# A nanobody against a NifB/NifX family protein from Raoultibacter

The site on this NifB/NifX family molybdenum-iron cluster-binding protein from Raoultibacter poses a mixed chemical problem. Leucine, isoleucine and methionine side chains on a helix and its neighbouring strands offer a greasy surface, while nearby serines and loop backbone offer polar groups. A binder has to cover the first without burying the second unpaired.

Target sequence: MRIAVASEGLDVSPYFEHCTSFTIYTIDCGIIAECQNMPSPRLSYGSLASLLVELEVDVVIAGCMERASIHALTEASIEVVFGVVGTARAATEAYLAQTLISSDEWCDYDEETPNCMEA

Starting nanobody (VHH): QVQLQESGGGLVQPGGSLRLSCAASGSGLNLFFMGWYRQAPGKQRELVAAILSSGAPDYADSVKGRFTISRDNAKNTVYLQMNSLKPEDTAVYYCTAFDVRSMRFYWGQGTQVTVSS

Predicted structure:
């Protein structure tokens, strides 16, 4: 099983489509066995989905995503977990522990200042 | 290990055309895509065009409609037809291939393309 995290350095990228790299975790017997860094090839959504299938990626974890990106990945039978913050490692461990939750209600990257902020 | 050999660069006037070629050689070729990146002086290397193992092309917005990428599977060769060339296309063009097994990019030596009157 492989999990790809759209990443900015060690962190989950706030925007899937603008990440600098993918952190790819290979999972063996429910634990992280390998971690590899793949620079973003800056391909279109469909081409990127095809690459991730070829890399045998089962799950993508990201921050905000466009619906077109979500659609391209789910059409390729890749599970998408978006609206995630924190480090790529912590997000992956939370996914494996079944405590990571996907939500698109938090992410409207078309807005400059979300009206949900307080403190 | 993959070896890439570019050819076809040169000097051309604005509005002109060039065709770049890149031949891949090596044992156990399992290349997800082949393509072209370019780097102008003082700028980051950027995607120009790629062609996937499926045959599907992928283009940067700046070259879409002017450049055409194609592939000859029998020769393990990728071609970039560059039409309606502009001065901003001036760069070193690098052939690249992505190997799925190693998750590595392989790069050619680069070929200079200069668009100037």
């Amino acid at each position: 099983m492989r999990i790809a995290v759209a990443s900015e350095g060690l962190d989950v990228s706030p925007y899937f489509e603008h990440c600098t790299s993918f952190t790819i975790y290979t999972i063996d017997c429910g634990i992280i066995a390998e971690c590899q860094n793949m620079p973003s090839p800056r391909l279109s959504y469909g081409s990127l989905a095809s690459l991730l299938v070829e890399l045998e990626v089962d799950v993508v974890i990201a921050g905000c995503m466009e619906r077109a990106s979500i659609h391209a990945l789910t059409e390729a039978s890749i599970e998408v977990v978006f609206g995630v913050v924190g480090t790529a490692r912590a997000a992956t461990e939370a996914y494996l522990a079944q405590t990571l939750i996907s939500s698109d209600e938090w992410c409207d990257y078309d807005e400059e200042t979300p009206n949900c902020m307080e403190a | 290990q993959v070896q890439l050999q570019e050819s076809g660069g040169g000097l051309v006037q604005p509005g002109g055309s060039l065709r770049l070629s890149c031949a891949a050689s090596g044992s156990g070729l399992n290349l997800f895509f082949m393509g072209w990146y370019r780097q102008a002086p003082g700028k980051q290397r950027e995607l120009v065009a790629a062609i996937l193992s499926s045959g599907a092309p992928d283009y940067a917005d700046s070259v879409k409609g002017r450049f055409t990428i194609s592939r000859d599977n029998a020769k393990n060769t990728v071609y970039l037809q560059m039409n309606s060339l502009k001065p901003e296309d001036t760069a070193v063009y690098y052939c690249t291939a992505f190997d799925v097994r190693s998750m590595r990019f392989y790069w050619g030596q680069g070929t200079q393309v200069t668009v100037s009157s």

Residues are numbered sequentially along each chain, not by an antibody scheme. Every structure and every effect on binding described here comes from computation, not from experiment. Each mutant is built on and compared with the template, meaning the best design up to that point. Swaps are always in the nanobody.

## CDR3 and CDR2 at the strands, loop and helix

F98T + M103L is predicted to be harmful. In the template, CDR3 residue F98 lies against the target's M38 and L51, and M103 reaches the target's I24, Q36 and L55. The mutant cannot be placed reliably, so its contacts are unknown. Trading an aromatic ring for a small polar group probably leaves greasy surface uncovered, but the two swaps cannot be judged separately.

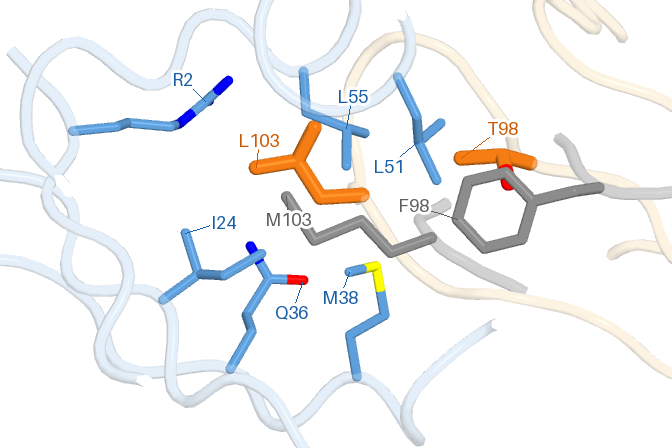
F98T + M103L near target M38, L51, I24, Q36 and L55, with old side chains gray, new ones orange and target residues blue. In every panel, a dashed line is a polar contact in that particular model; the text follows the consensus of the predictions, so the two can differ.

L52V + D58N underperforms badly in silico. Both positions are in CDR2: L52 rests on target S47, while D58 touches target L43 and hydrogen-bonds to S44, including its backbone, and to S47. The model finds no dependable binding mode for the mutant. Valine has less reach than leucine, and asparagine replaces a charged hydrogen-bond acceptor with a neutral amide, so either could loosen this corner.

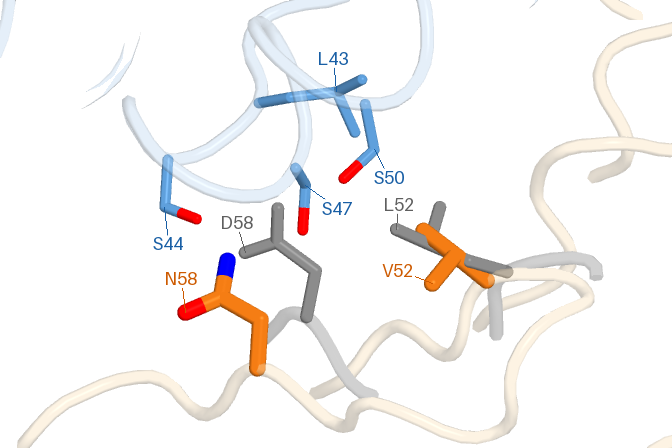
L52V + D58N beside target L43, S44, S47 and S50.

The pair L52S + M103Y is predicted to be harmful. It disturbs both L52's contact with target S47 and M103's with target I24, Q36 and L55, and the resulting complex is too uncertain to read. Serine may be too small at one position, or tyrosine too bulky at the other.

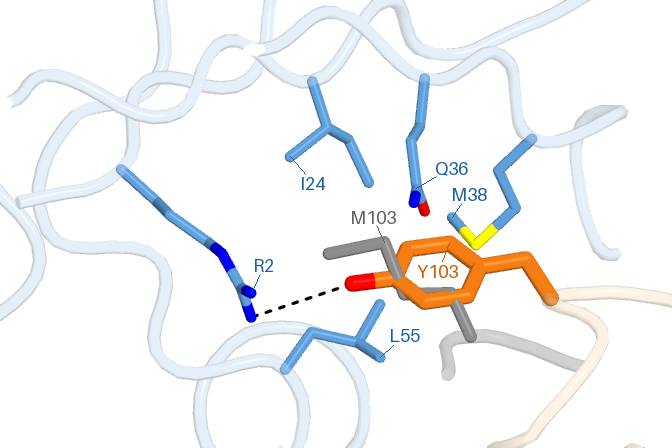
M103Y with target I24, Q36, M38 and L55.

V100F, alone in CDR3, underperforms in silico. Valine touches E54 on the target helix, and phenylalanine keeps that contact while adding L55. The contacts do not explain the loss, but they show that touching more of the target is not automatically a gain.

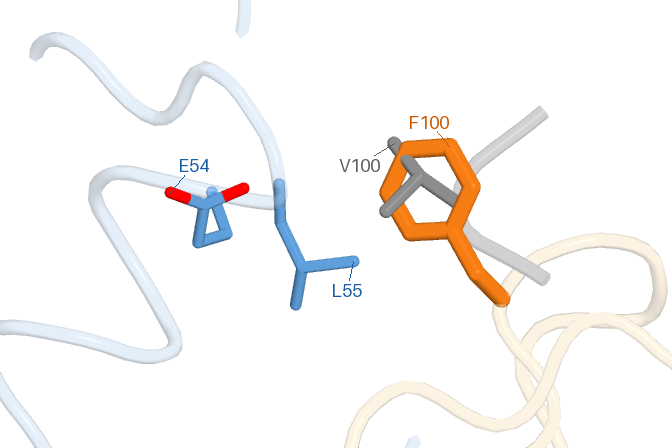
V100F next to target E54 and L55.

L52V + D58Y is predicted to be very harmful, and no credible placement emerges. L52's contact with target S47 is again entrusted to a shorter side chain, and a large ring replaces the carboxylate that bonded to target S44 and S47. Tyrosine's hydroxyl sits much farther from the backbone and is unlikely to reproduce those bonds. Because L52V also accompanied D58N, it could account for part of both losses.

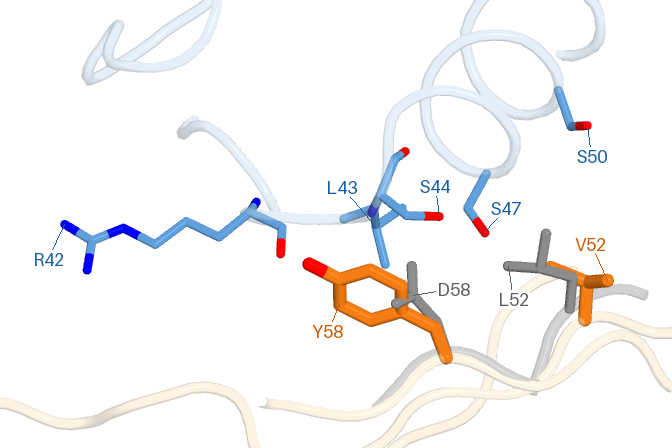
L52V + D58Y laid onto the template's pose, near target L43, S44 and S47.

## CDR1 and CDR3 around the nonpolar patch

G28L + D99N outperforms the template in silico and takes its place. Neither position 28 in CDR1 nor position 99 in CDR3 touches the target consistently, before or after. Elsewhere, framework residue L47 gains a contact with target L43. The effect may be indirect, since replacing glycine restricts a loop's backbone and replacing aspartate removes a charge, but neither swap can be credited alone.

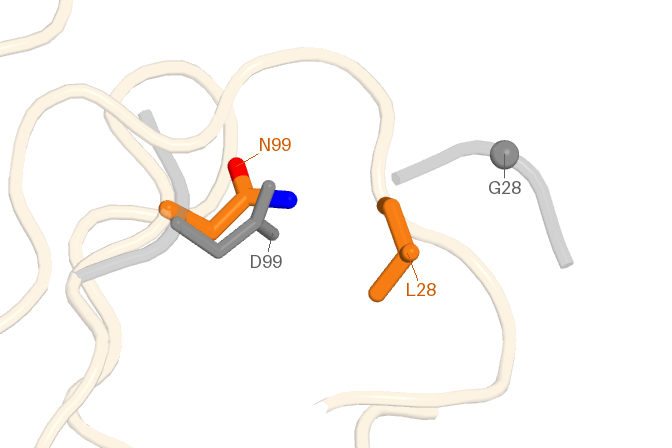
G28L + D99N, with the old binder laid onto the new pose and no target residue close enough to draw.

F98I by itself is predicted to be very harmful. Where phenylalanine lay against target M38 and L51, isoleucine only grazes M38 and L55, and the nanobody settles in a different position. Its F32 loses target S50 and its F105 loses target P41. New hydrogen bonds, from S53 to target E54 and from the backbones of R101 and S102 to target R2 and Q36 respectively, do not compensate. Hydrophobicity alone seems insufficient here, and the ring's size and shape probably help seat the whole binder.

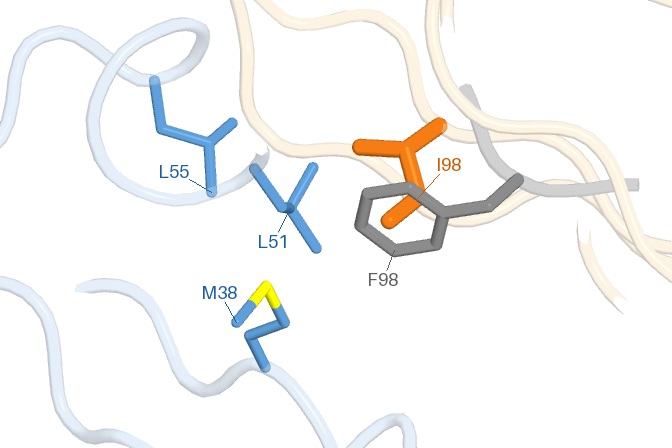
F98I among target M38, L51 and L55.

L52H + F98W falls far below the template in silico, with no trustworthy model of the complex. Tryptophan keeps an aromatic ring at position 98 but may be too large for the space by target M38 and L51. Histidine also puts a polar ring where leucine met target S47, so the result does not rule out tryptophan on its own.

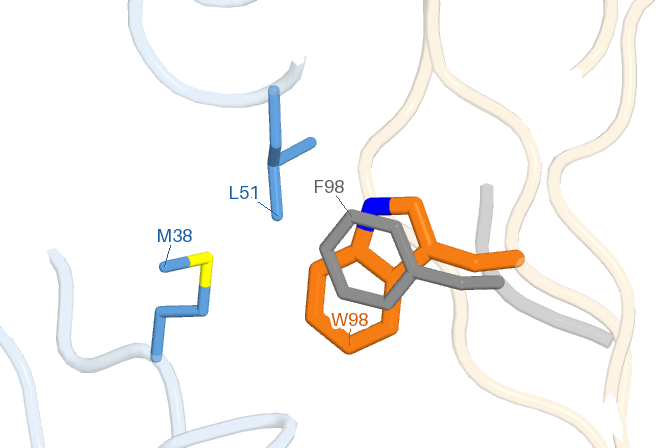
F98W laid onto the template's pose, beside target M38 and L51.

The mutant F32I + F105I is also predicted to be very harmful. In the template, F32 of CDR1 covers S50, L51 and E54 on the target helix, and F105 of CDR3 lies against target P39 and P41. How the mutant would sit is unresolved. Flat rings fit well against prolines and helix faces, and branched isoleucines probably cover less, though one swap could carry most of the cost.

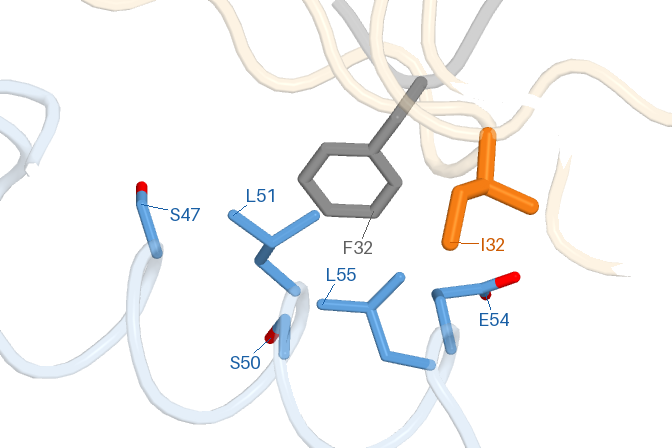
F32I facing target S47, S50, L51, E54 and L55.

M103I is predicted to be helpful and is carried into the template. Isoleucine keeps methionine's contacts with target I24, Q36 and L55 and adds M38. A compact, branched side chain plausibly fills this mostly nonpolar spot more snugly, with less flexibility to give up on binding.

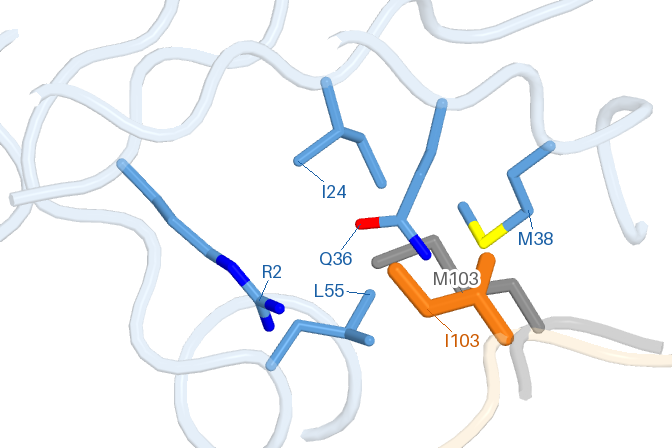
M103I among target I24, Q36, M38 and L55.

## CDR2, its surroundings and the strand-facing part of CDR3

A56T is predicted to be harmless but no improvement, so the template keeps alanine. Neither residue at this CDR2 position makes lasting contact with the target, which fits the indifference to a slightly larger, more polar side chain.

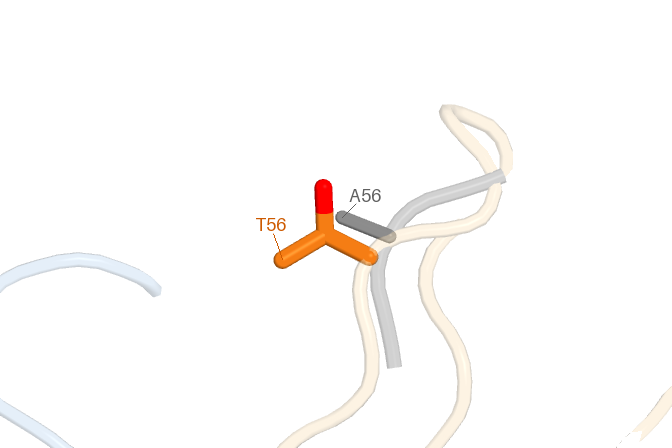
A56T, with no target residue close enough to draw.

F33Y + D58I underperforms by a wide margin in silico. In the template, CDR1 residue F33 touches target P41 and D58 bonds to target S44 and S47; the mutant has no reliable placement. Isoleucine's side chain cannot hydrogen-bond, making it the likelier cause, although the hydroxyl added at position 33 is not tested separately.

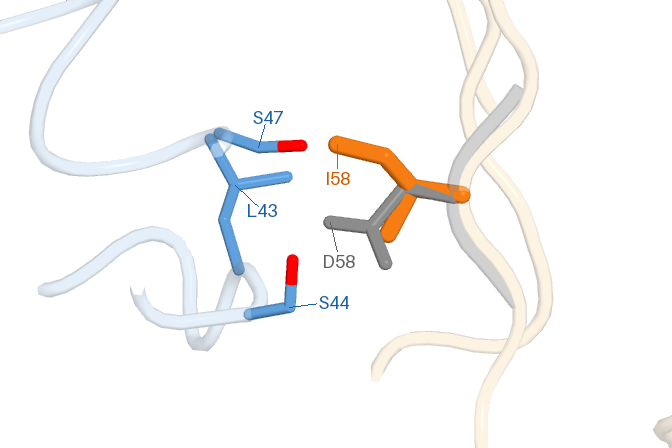
D58I laid onto the template's pose, near target L43, S44 and S47.

I103P is predicted to do great harm. Proline still touches target Q36 and L55 but gives up I24 and M38, and framework L47 loses a contact with target R42. The short ring appears to underfill the space that isoleucine occupied, and its constrained backbone may also distort CDR3.

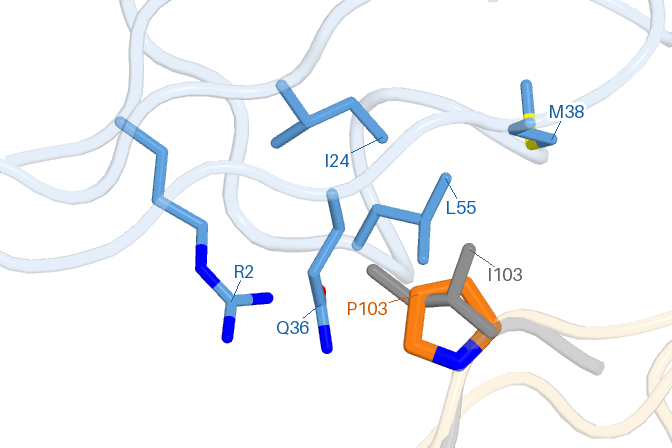
I103P with target I24, Q36, M38 and L55.

Together, I103A + F105Y underperform in silico. Alanine retains only target M38, dropping I24, Q36 and L55, and L47 again parts from target R42. Tyrosine keeps the ring contacts with target P39 and P41 and adds a hydrogen bond to the P39 backbone, while the nanobody's S102 backbone gains one to target Q36. The lost nonpolar contact probably outweighs these bonds, but the effect of F105Y alone is unknown.

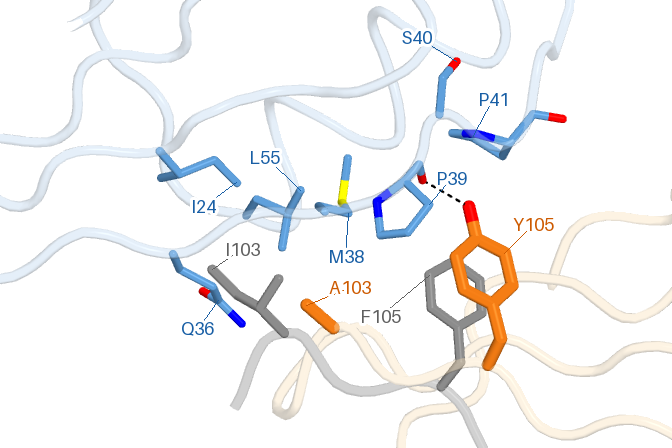
I103A + F105Y beside target I24, Q36, M38, P39, P41 and L55.

L52R + D58G is predicted to be severely harmful and leaves the binding mode undetermined. Glycine removes the side chain that bonded to target S44 and S47, and arginine brings a long, charged group to leucine's place against S47. Either could upset the fit.

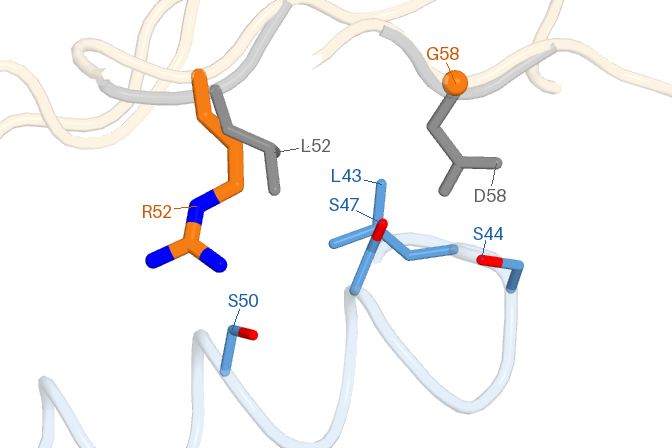
L52R + D58G laid onto the template's pose, near target L43, S44, S47 and S50.

S54D performs on a par with the template in silico and is not kept. This CDR2 position has no regular partner on the target as serine or as aspartate, so the new charge probably just faces solvent.

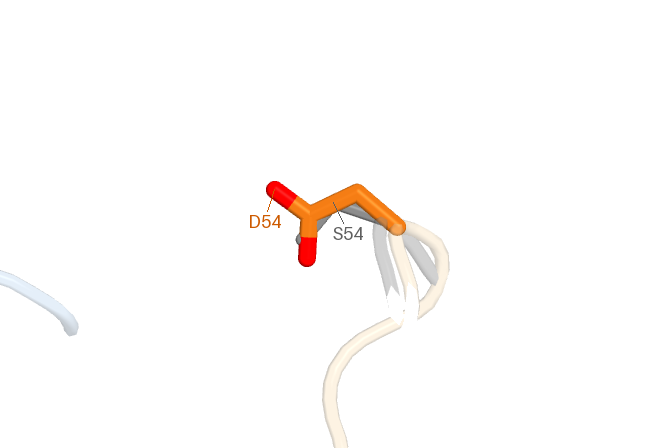
S54D, with no target residue near enough to show.

For L52T + I103M, the prediction is a very harmful change. Threonine no longer holds leucine's contact with target S47. Methionine still meets target I24, Q36 and L55 but loses M38, undoing the earlier gain. This drop is larger than that gain, which suggests that shortening residue 52 has a cost of its own.

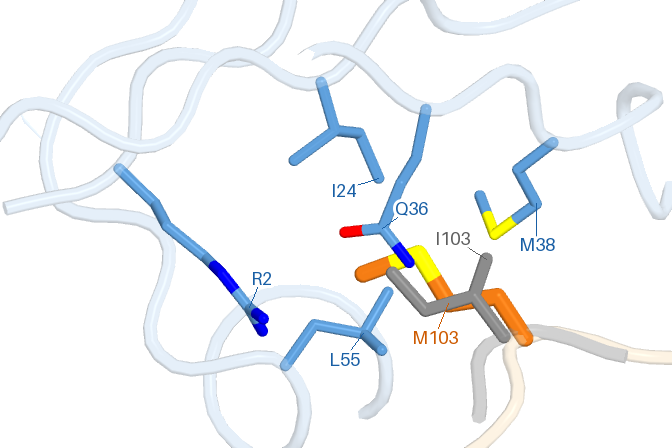
I103M with target I24, Q36, M38 and L55.

## The CDR1 loop

L29E + L31I outperforms the template in silico, and both swaps are kept. Neither position engages the target consistently in either design, so direct contacts do not explain the gain. The swaps might alter how CDR1 presents its neighbouring F32 and F33, but that is conjecture, and their separate effects are unknown.

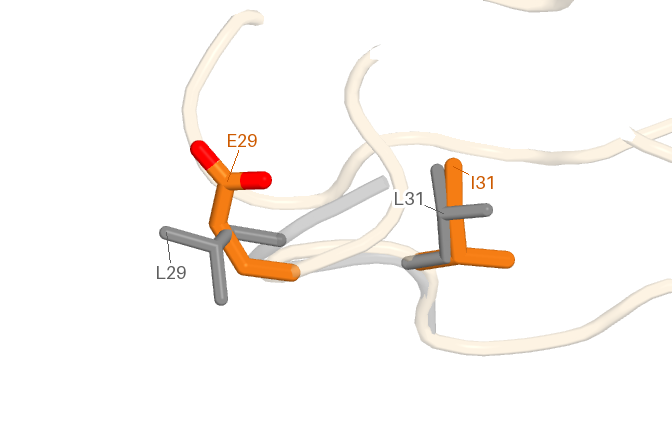
L29E + L31I, with no target residue within drawing range.

## The assembled interface

The best design overall carries G28L + L29E + L31I + D99N + M103I. It far outperforms the starting nanobody in silico, and its interface is modelled with confidence. Of the five changed positions, only 103 is in consistent contact with the target.

Final nanobody: QVQLQESGGGLVQPGGSLRLSCAASGSLENIFFMGWYRQAPGKQRELVAAILSSGAPDYADSVKGRFTISRDNAKNTVYLQMNSLKPEDTAVYYCTAFNVRSIRFYWGQGTQVTVSS

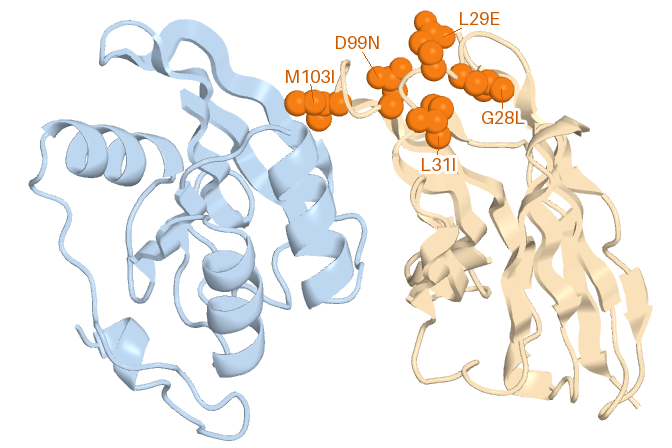
The whole final complex, with the target pale blue, the nanobody pale orange and side chains that differ from the start as orange spheres.

## What this target wants from a binder

The predictions favor closely fitted nonpolar side chains over the target's strands and helix. Single swaps give the clearest evidence: phenylalanine over isoleucine at nanobody position 98, against target M38 and L51; isoleucine over methionine or proline at 103, against target Q36, M38 and L55; and valine over phenylalanine at 100, beside target E54 and L55.

They also favor keeping D58 as a short, charged acceptor for target S44 and S47, with L52 resting on S47, and keeping the rings of F32 on the helix and of F33 and F105 by target P41. These preferences are less certain, because each position was changed only alongside another. Framework Y37, bonded to the target's P41 backbone, and L47, against target R42 and L43, complete the modelled interface but were never varied.

The changes to avoid, on this evidence, are shrinking residues 98 or 103, adding bulk at 100, and disturbing the L52 and D58 pair. New hydrogen bonds did not rescue mutants that lost nonpolar contact. Positions without direct contact are still worth exploring: the swaps at 54 and 56 are predicted to be neutral, while the paired swaps at 28 and 99 and at 29 and 31 are predicted to help.